Biochemist: The target is a DUF4404 family protein from Methylococcales: MIQDTIVKINALIERADRLTSEQRRQLLDLIAQLQRDIQLIETVDHEQAQSVAVLAKLASHEYLRAEQNPELIAMAEKGLALAIEDYEESHPKLYQTLQSLCIALRGLGV

The starting nanobody, numbered sequentially along its chain, is: QVQLQESGGGLVQPGGSLRLSCAASGTTVSTGAMGWYRQAPGKERELVASIKITGRTNYAESVEGRFTISRDNVKNTLYLQMNSLKPEDTAMYYCRDNWLRSWGQGTQVTVSS

A model of the two together, with the target as the first chain:
């Protein structure tokens, strides 16, 4: 379920060898915040909360894998952004957390 | 890396028109939350127009009915059509990818007799 998806994202971050200790901590902190933010919408819109969690996992997977596929990264990121577009005003923390996650994942290429 | 390059600015008389372009790379304008912002001398940067991923648009009250934001998926380019220009529209205009918080370098628009 959603909690299982969060556990899997954390595992991806823990296993990614190319992360520095600071990058790993930053990503894990963002995932902890994401977990709290998703809980706020889960009881109101369970299907959307599931979609957001699954899309966040996909984005994390595609960014963290050793050999990146730019087209899959673009699709995953845009899917996530689309899934939460309507939440920008009603749940701005969730929206901002997912923005920050994508920005942090993009910074791994630097 | 995300790169946004504005063009199409210039000097124009009041009542004239300009179309600004923002060529994007490293992001997709057709599925991005994009916006145009402007900054007049001594003023803070302000939103002019935005377009959401779904295509919904929003405009500053001062430009509504005169400006139109649009995008071209084939060229991966964001546009701002500016009609009935006024001296108070004089500013540096910036393209932004709002999802990724990335800015272009800006293009100057000057409306003067």
């Amino acid at each position: 379920m959603i909690q299982d998806t969060i556990v899997k994202i954390n595992a991806l971050i823990e296993r990614a060898d190319r992360l520095t200790s600071e990058q790993r901590r930053q990503l894990l902190d963002l995932i902890a915040q994401l977990q709290r933010d998703i809980q706020l919408i889960e009881t109101v819109d369970h299907e959307q909360a599931q979609s957001v969690a699954v899309l966040a996992k996909l984005a994390s997977h595609e960014y963290l894998r050793a050999e990146q596929n730019p087209e899959l990264i673009a699709m995953a990121e845009k899917g996530l952004a689309l899934a939460i577009e309507d939440y920008e005003e009603s749940h701005p923390k969730l929206y901002q957390t997912l923005q920050s996650l994508c920005i942090a994942l993009r910074g791994l290429g630097v | 890396q995300v790169q946004l390059q504005e063009s199409g600015g210039g000097l124009v008389q009041p009542g004239g028109s300009l179309r600004l372009s923002c060529a994007a790379s490293g992001t997709t304008v057709s599925t991005g939350a994009m916006g145009w912002y402007r900054q007049a001398p001594g003023k803070e940067r302000e939103l002019v127009a935005s377009i959401k991923i779904t295509g919904r648009t929003n405009y500053a009250e001062s430009v509504e009915g005169r400006f139109t934001i649009s995008r071209d998926n084939v060229k991966n380019t964001l546009y701002l059509q500016m009609n009935s220009l006024k001296p108070e529209d004089t500013a540096m205009y910036y393209c932004r990818d709002n999802w990724l918080r990335s800015w272009g370098q800006g293009t100057q628009v000057t409306v003067s007799s």

Structural biologist: All the structures and binding outcomes here are computed, not measured.

Biochemist: How would you class the nanobody mutation I53E: affinity-enhancing, affinity-reducing or neutral?

Structural biologist: Strongly affinity-reducing, by prediction. Isoleucine in this CDR2 position rests against the target's A81, L82 and E85, whereas the mutant finds no reliable binding mode. Glutamate probably suits neither the hydrophobic patch nor its acidic neighbour.

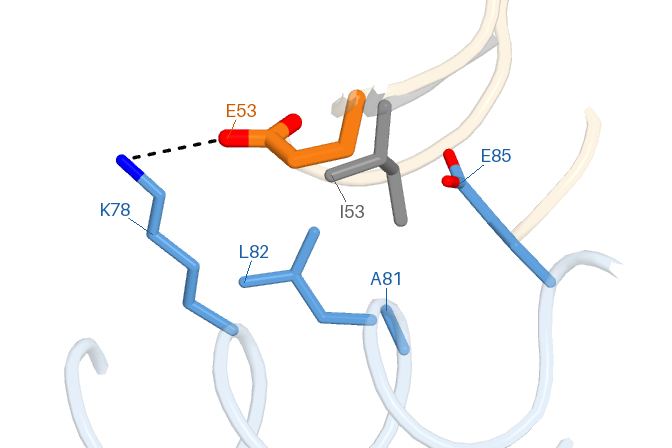
I53E beside target K78, A81, L82 and E85, with the old side chain gray, the new one orange and target residues blue. Here and below, any dashes link polar atoms that lie close in one sampled model; the text counts only contacts that most of the models share.

Biochemist: Would L100E, in CDR3, tighten or loosen the grip?

Structural biologist: Loosen it, the model suggests. Leucine lies against target R106. Glutamate forms a salt bridge with that arginine but also approaches target E77, where repulsion may outweigh the gain. The binder's G26 also loses its backbone hydrogen bond to R106.

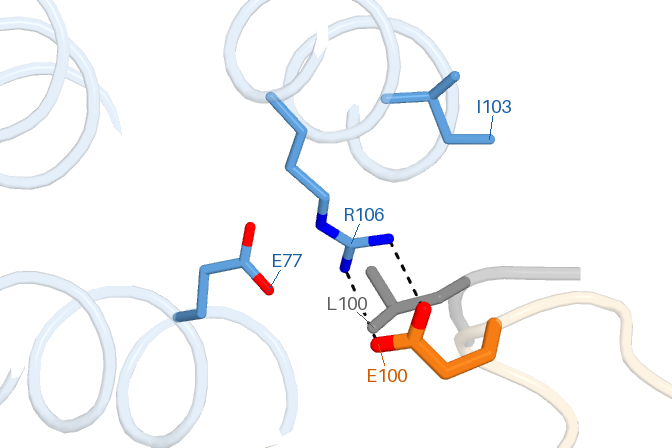
L100E with target E77, I103 and R106.

Biochemist: Does the W99V mutant hold on more tightly?

Structural biologist: Seemingly not; its predicted grip loosens greatly. This CDR3 tryptophan nestles among the target's A81, I84, Y95, L98, Q99 and C102. With valine, probably too small to span that helical surface, the binder cannot be placed confidently.

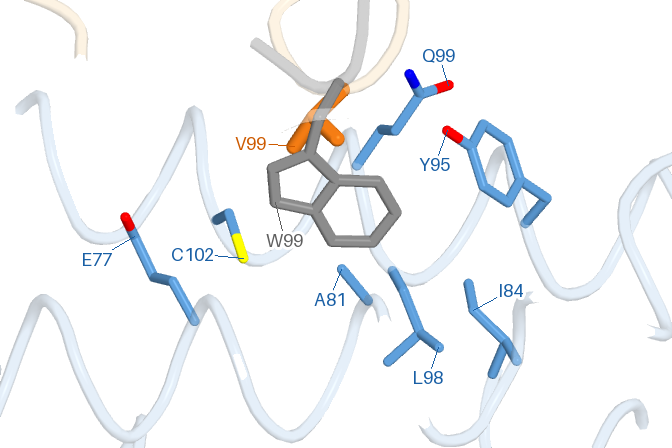
W99V with target residues including A81, I84, Y95 and L98.

Biochemist: Which category fits S30D, in CDR1?

Structural biologist: Affinity-enhancing, as modelled. Serine has no consistent partner, while aspartate forms a salt bridge with target K78, plausibly putting an idle position to use. The binder's N98 and W99 also gain hydrogen bonds. This mutant becomes the working design.

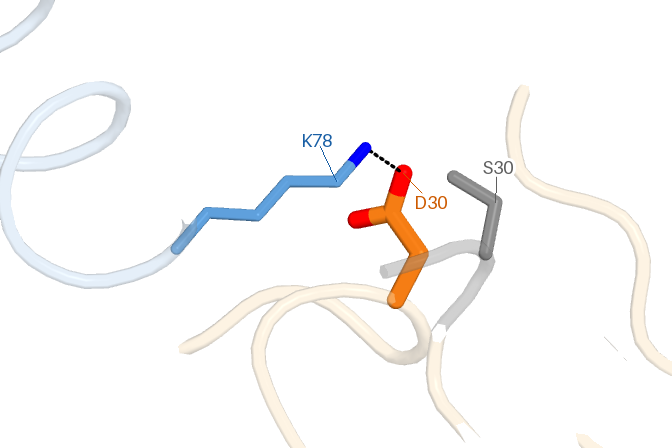
S30D with target K78.

Biochemist: Would R101G strengthen or weaken that design's hold?

Structural biologist: Weaken it sharply, in the prediction. The CDR3 arginine hydrogen-bonds to target Q99 and S100 and leans on Q99 and I103. Glycine has no side chain to do either job, which likely explains the loss.

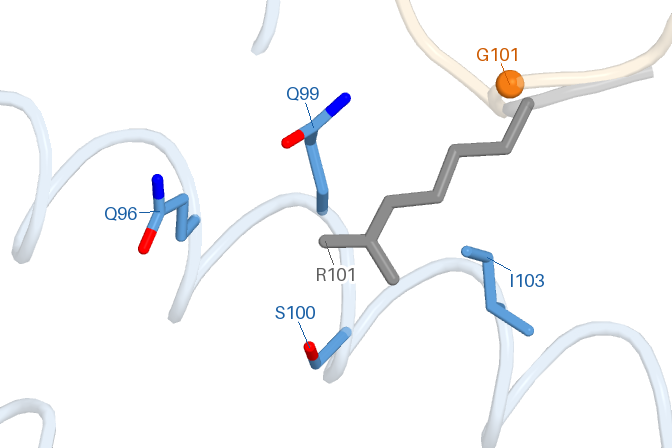
R101G with target Q96, Q99, S100 and I103.

Biochemist: Does I53V bind more tightly?

Structural biologist: Seemingly not; its computed grip stays similar. Valine trades contact with target A81 for K78, keeping L82 and the backbone hydrogen bond to E85. A smaller hydrophobic side chain appears sufficient, but the working design keeps isoleucine.

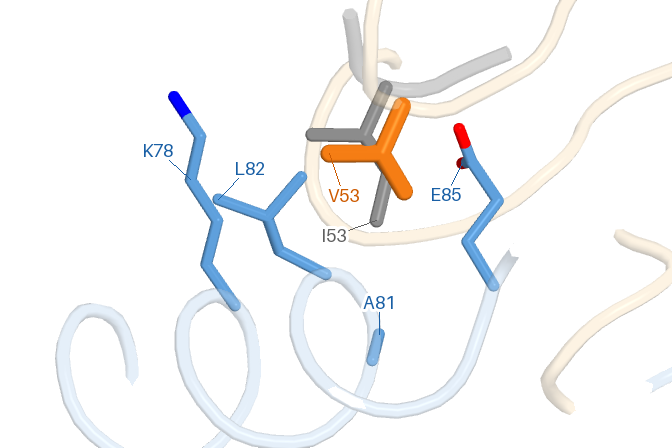
I53V with target K78, A81, L82 and E85.

Biochemist: How would you categorise K52Q/I53T/N98Q?

Structural biologist: Affinity-reducing, by prediction. Binder Q52 still touches target E85 but lacks lysine's complementary charge. T53 adds a hydrogen bond to E85 and loses contact with target A81. In CDR3, Q98 drops the hydrogen bonds to target E88 and Y95. Their separate effects cannot be untangled.

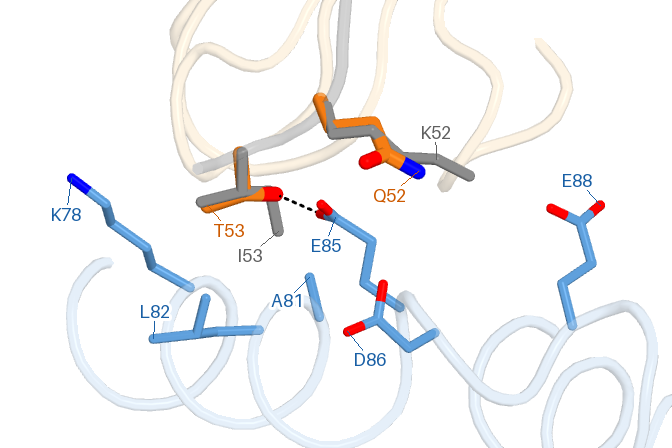
K52Q/I53T with target residues including A81, L82, E85 and E88.

Biochemist: Would T31V/T54V/R56L tighten or loosen the grip?

Structural biologist: Loosen it, according to the model. Both valines roughly preserve the threonines' contacts, but replacing R56 in CDR2 removes a salt bridge to target D86. That is a plausible cause, though this mutant does not isolate it.

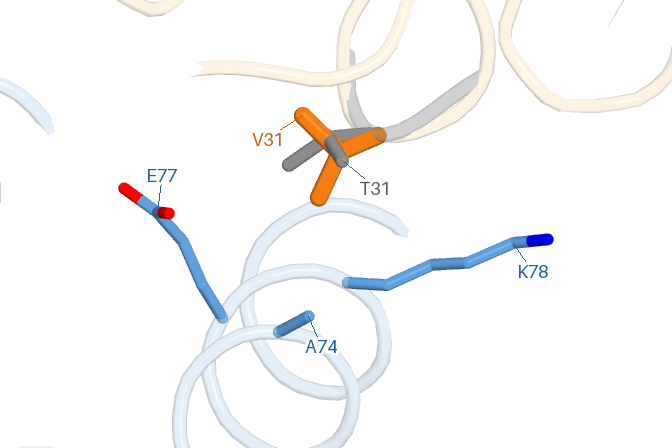
T31V with target A74, E77 and K78.

Biochemist: Does G26P, in CDR1, hold on more firmly?

Structural biologist: Apparently not; the predicted hold weakens. Glycine's backbone hydrogen-bonds to target R106, while proline makes no lasting contact. Its rigid ring may prevent the loop shape that bond needs.

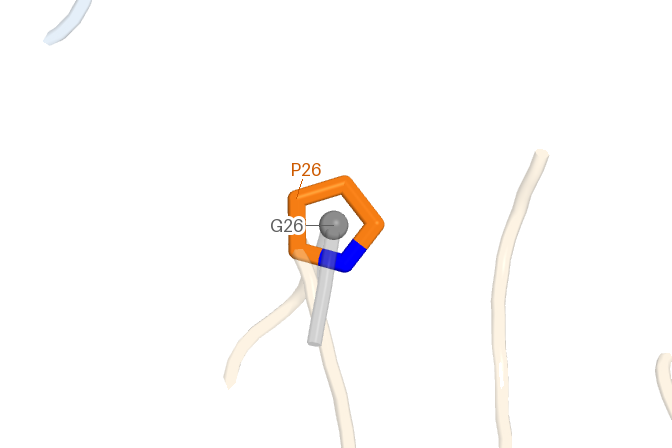
G26P, with no target residue near enough to draw.

Biochemist: Is W99G enhancing, reducing or neutral for affinity?

Structural biologist: Heavily reducing, as computed. Glycine removes the ring that covers the target's hydrophobic patch and, in the working design, hydrogen-bonds to target E77. No convincing complex emerges, suggesting that tryptophan anchors the interface.

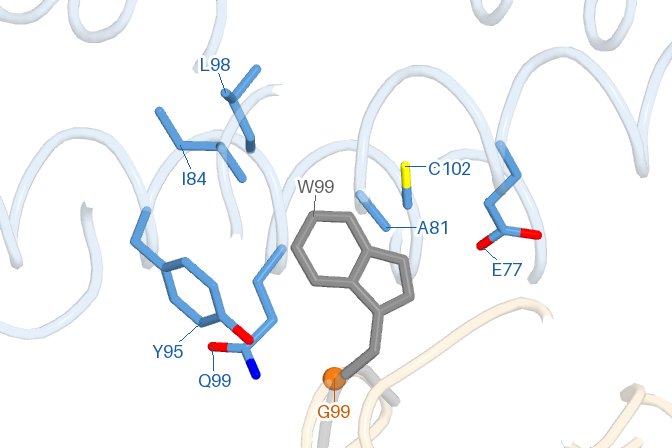
W99G laid onto the earlier design's pose, with target residues including E77, I84, Y95 and C102.

Biochemist: Would R101H tighten or loosen binding?

Structural biologist: Loosen it greatly, the prediction says. Histidine still touches target I103 but loses the hydrogen bonds to Q99 and S100. As with glycine here, binder N98 also lets go of target E88 and Y95. Arginine's reach and hydrogen-bond donors seem to matter.

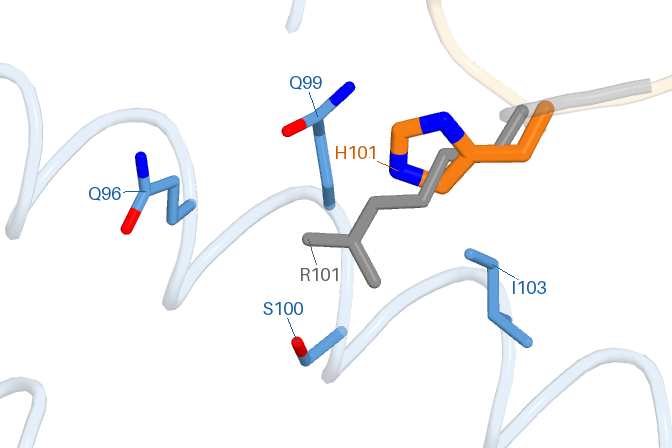
R101H with target Q96, Q99, S100 and I103.

Biochemist: Does T31Q grip the target more tightly?

Structural biologist: Seemingly yes, in the model. This CDR1 threonine sits against target E77 and K78. The longer glutamine keeps K78, reaches A74 and hydrogen-bonds to E77, apparently outweighing the loss of binder N98's bonds to target E88 and Y95. T31Q joins S30D in the working design.

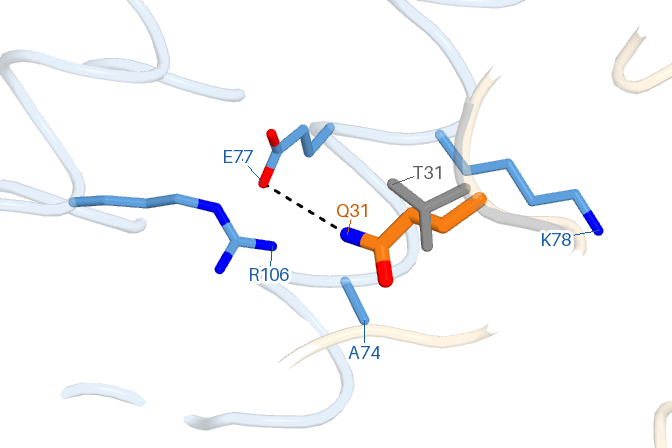
T31Q with target A74, E77, K78 and R106.

Biochemist: Where does T27D/K52R/W99F fall?

Structural biologist: Strongly affinity-reducing, by prediction. Beforehand, binder T27 grazes target R106 and K52 contacts target E85; afterwards, there is no dependable pose to inspect. Phenylalanine is a suspect, being smaller than tryptophan and lacking its ring NH for target E77, but the other mutations may contribute.

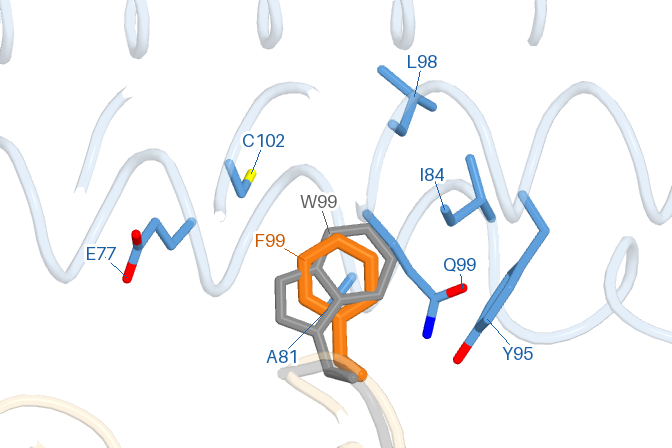
W99F with target residues including E77, A81, Y95 and L98.

Biochemist: Would T28N/I53V/T54S tighten or loosen the hold?

Structural biologist: Tighten it, as modelled. In CDR1, N28 newly brushes target A74. In CDR2, V53 keeps the packing against target K78, A81 and L82, while S54 adds a hydrogen bond and R56 a salt bridge, both to target E85. I53V alone looks neutral in an earlier background, so the gain may come from the others or the combination. All three enter the working design.

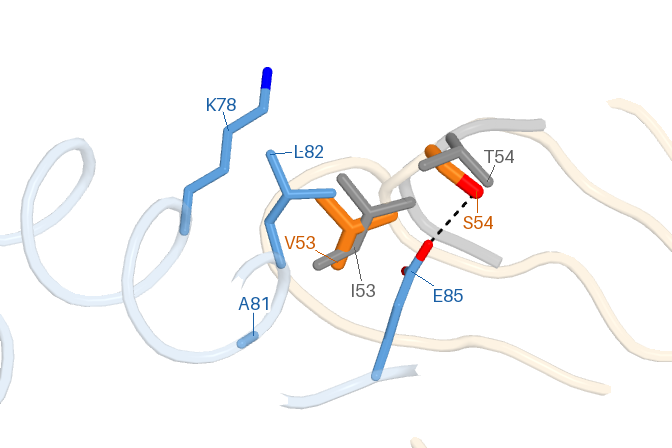
I53V/T54S with target K78, A81, L82 and E85.

Biochemist: Does W99N hold on more tightly?

Structural biologist: Seemingly not; the expected grip is far looser. Asparagine only skims target A81, Q99 and I103, losing tryptophan's broad packing and hydrogen bonds. A small polar group appears unable to replace the ring.

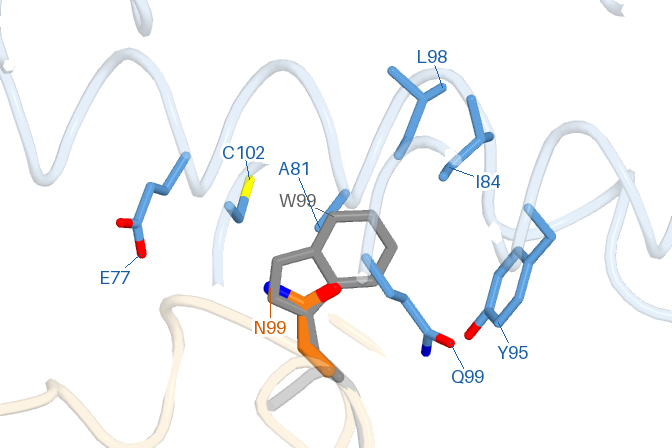
W99N with target residues including A81, I84, Y95 and Q99.

Biochemist: How would you class G32A/S54L/L100V?

Structural biologist: Sharply affinity-reducing, in the prediction. In CDR1, A32 hardly meets target A81, much like glycine. Binder L54 exchanges hydrogen bonds to target E85 for contact with L82, and binder V100 touches target I103 as well as R106. Binder R56 and W99 lose their polar links to target E85 and E77, respectively. The new packing may not repay those losses, but no single mutation can be blamed.

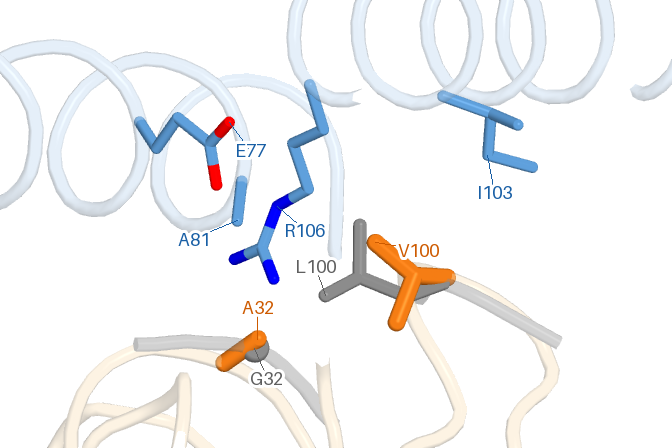
G32A/L100V with target E77, A81, I103 and R106.

Biochemist: Would G32A/V53T/L100F strengthen or weaken the grip?

Structural biologist: Weaken it greatly, as computed. Binder A32 has no stable contact, T53 keeps valine's partners, and F100 adds target C102 and I103. Yet binder Q31 and W99 both lose their hydrogen bonds to target E77. Extra bulk might shift the loops, though the contacts do not reveal which mutation is responsible.

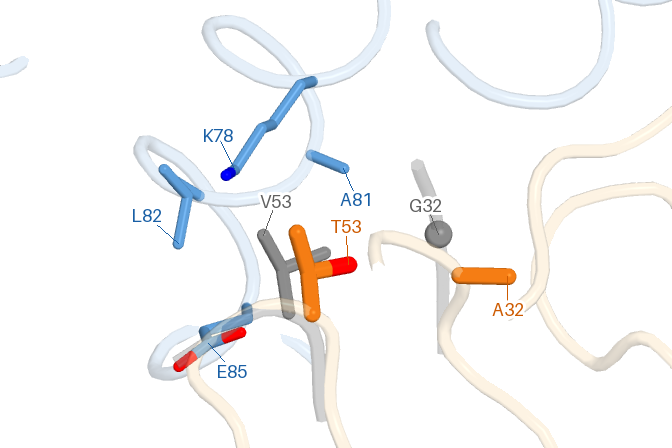
G32A/V53T with target K78, A81, L82 and E85.

Biochemist: Does Q31W bind more firmly?

Structural biologist: Apparently not; predicted binding is much weaker. Tryptophan still touches target A74 and K78, but glutamine's hydrogen bond to E77 disappears, as do binder W99's contacts with that glutamate. The bulky ring probably disturbs their shared polar site.

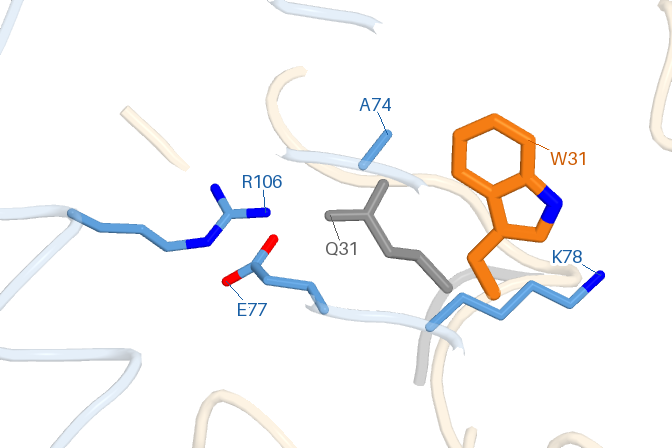
Q31W with target A74, E77, K78 and R106.

Biochemist: Which design comes out best overall?

Structural biologist: The one carrying T28N/S30D/T31Q/I53V/T54S. It is predicted to bind far better than the starting nanobody, with a confidently modelled interface: QVQLQESGGGLVQPGGSLRLSCAASGTNVDQGAMGWYRQAPGKERELVASIKVSGRTNYAESVEGRFTISRDNVKNTLYLQMNSLKPEDTAMYYCRDNWLRSWGQGTQVTVSS

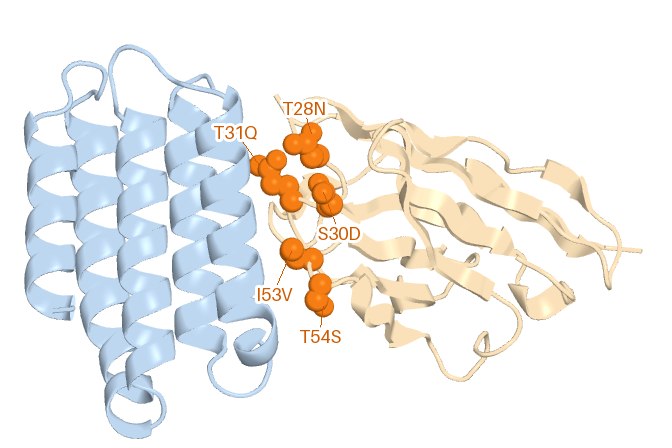
The whole final complex, with the target pale blue, the binder pale orange and side chains that differ from the start as orange spheres.

Biochemist: What does this target want from a binder?

Structural biologist: The predictions favour a CDR3 anchored by W99, whose large ring covers the target's hydrophobic patch and hydrogen-bonds to E77, and by R101, which reaches target Q99, S100 and I103. In CDR1, they favour an acidic residue at 30 facing target K78, glutamine at 31 for target E77, and glycine at 26 near target R106. In CDR2, they favour valine or isoleucine at 53, with a small hydrogen-bonding residue at 54 and arginine at 56 facing target E85 and D86, although the evidence for 54 and 56 comes only from combined mutations.

They disfavour shrinking binder residues 99 or 101, glutamate at 53 or 100, proline at 26 and tryptophan at 31. Keeping the binder's G32 and L100 also looks prudent, since mutants that change both fare poorly, gaining hydrophobic contact while losing hydrogen bonds to target E77.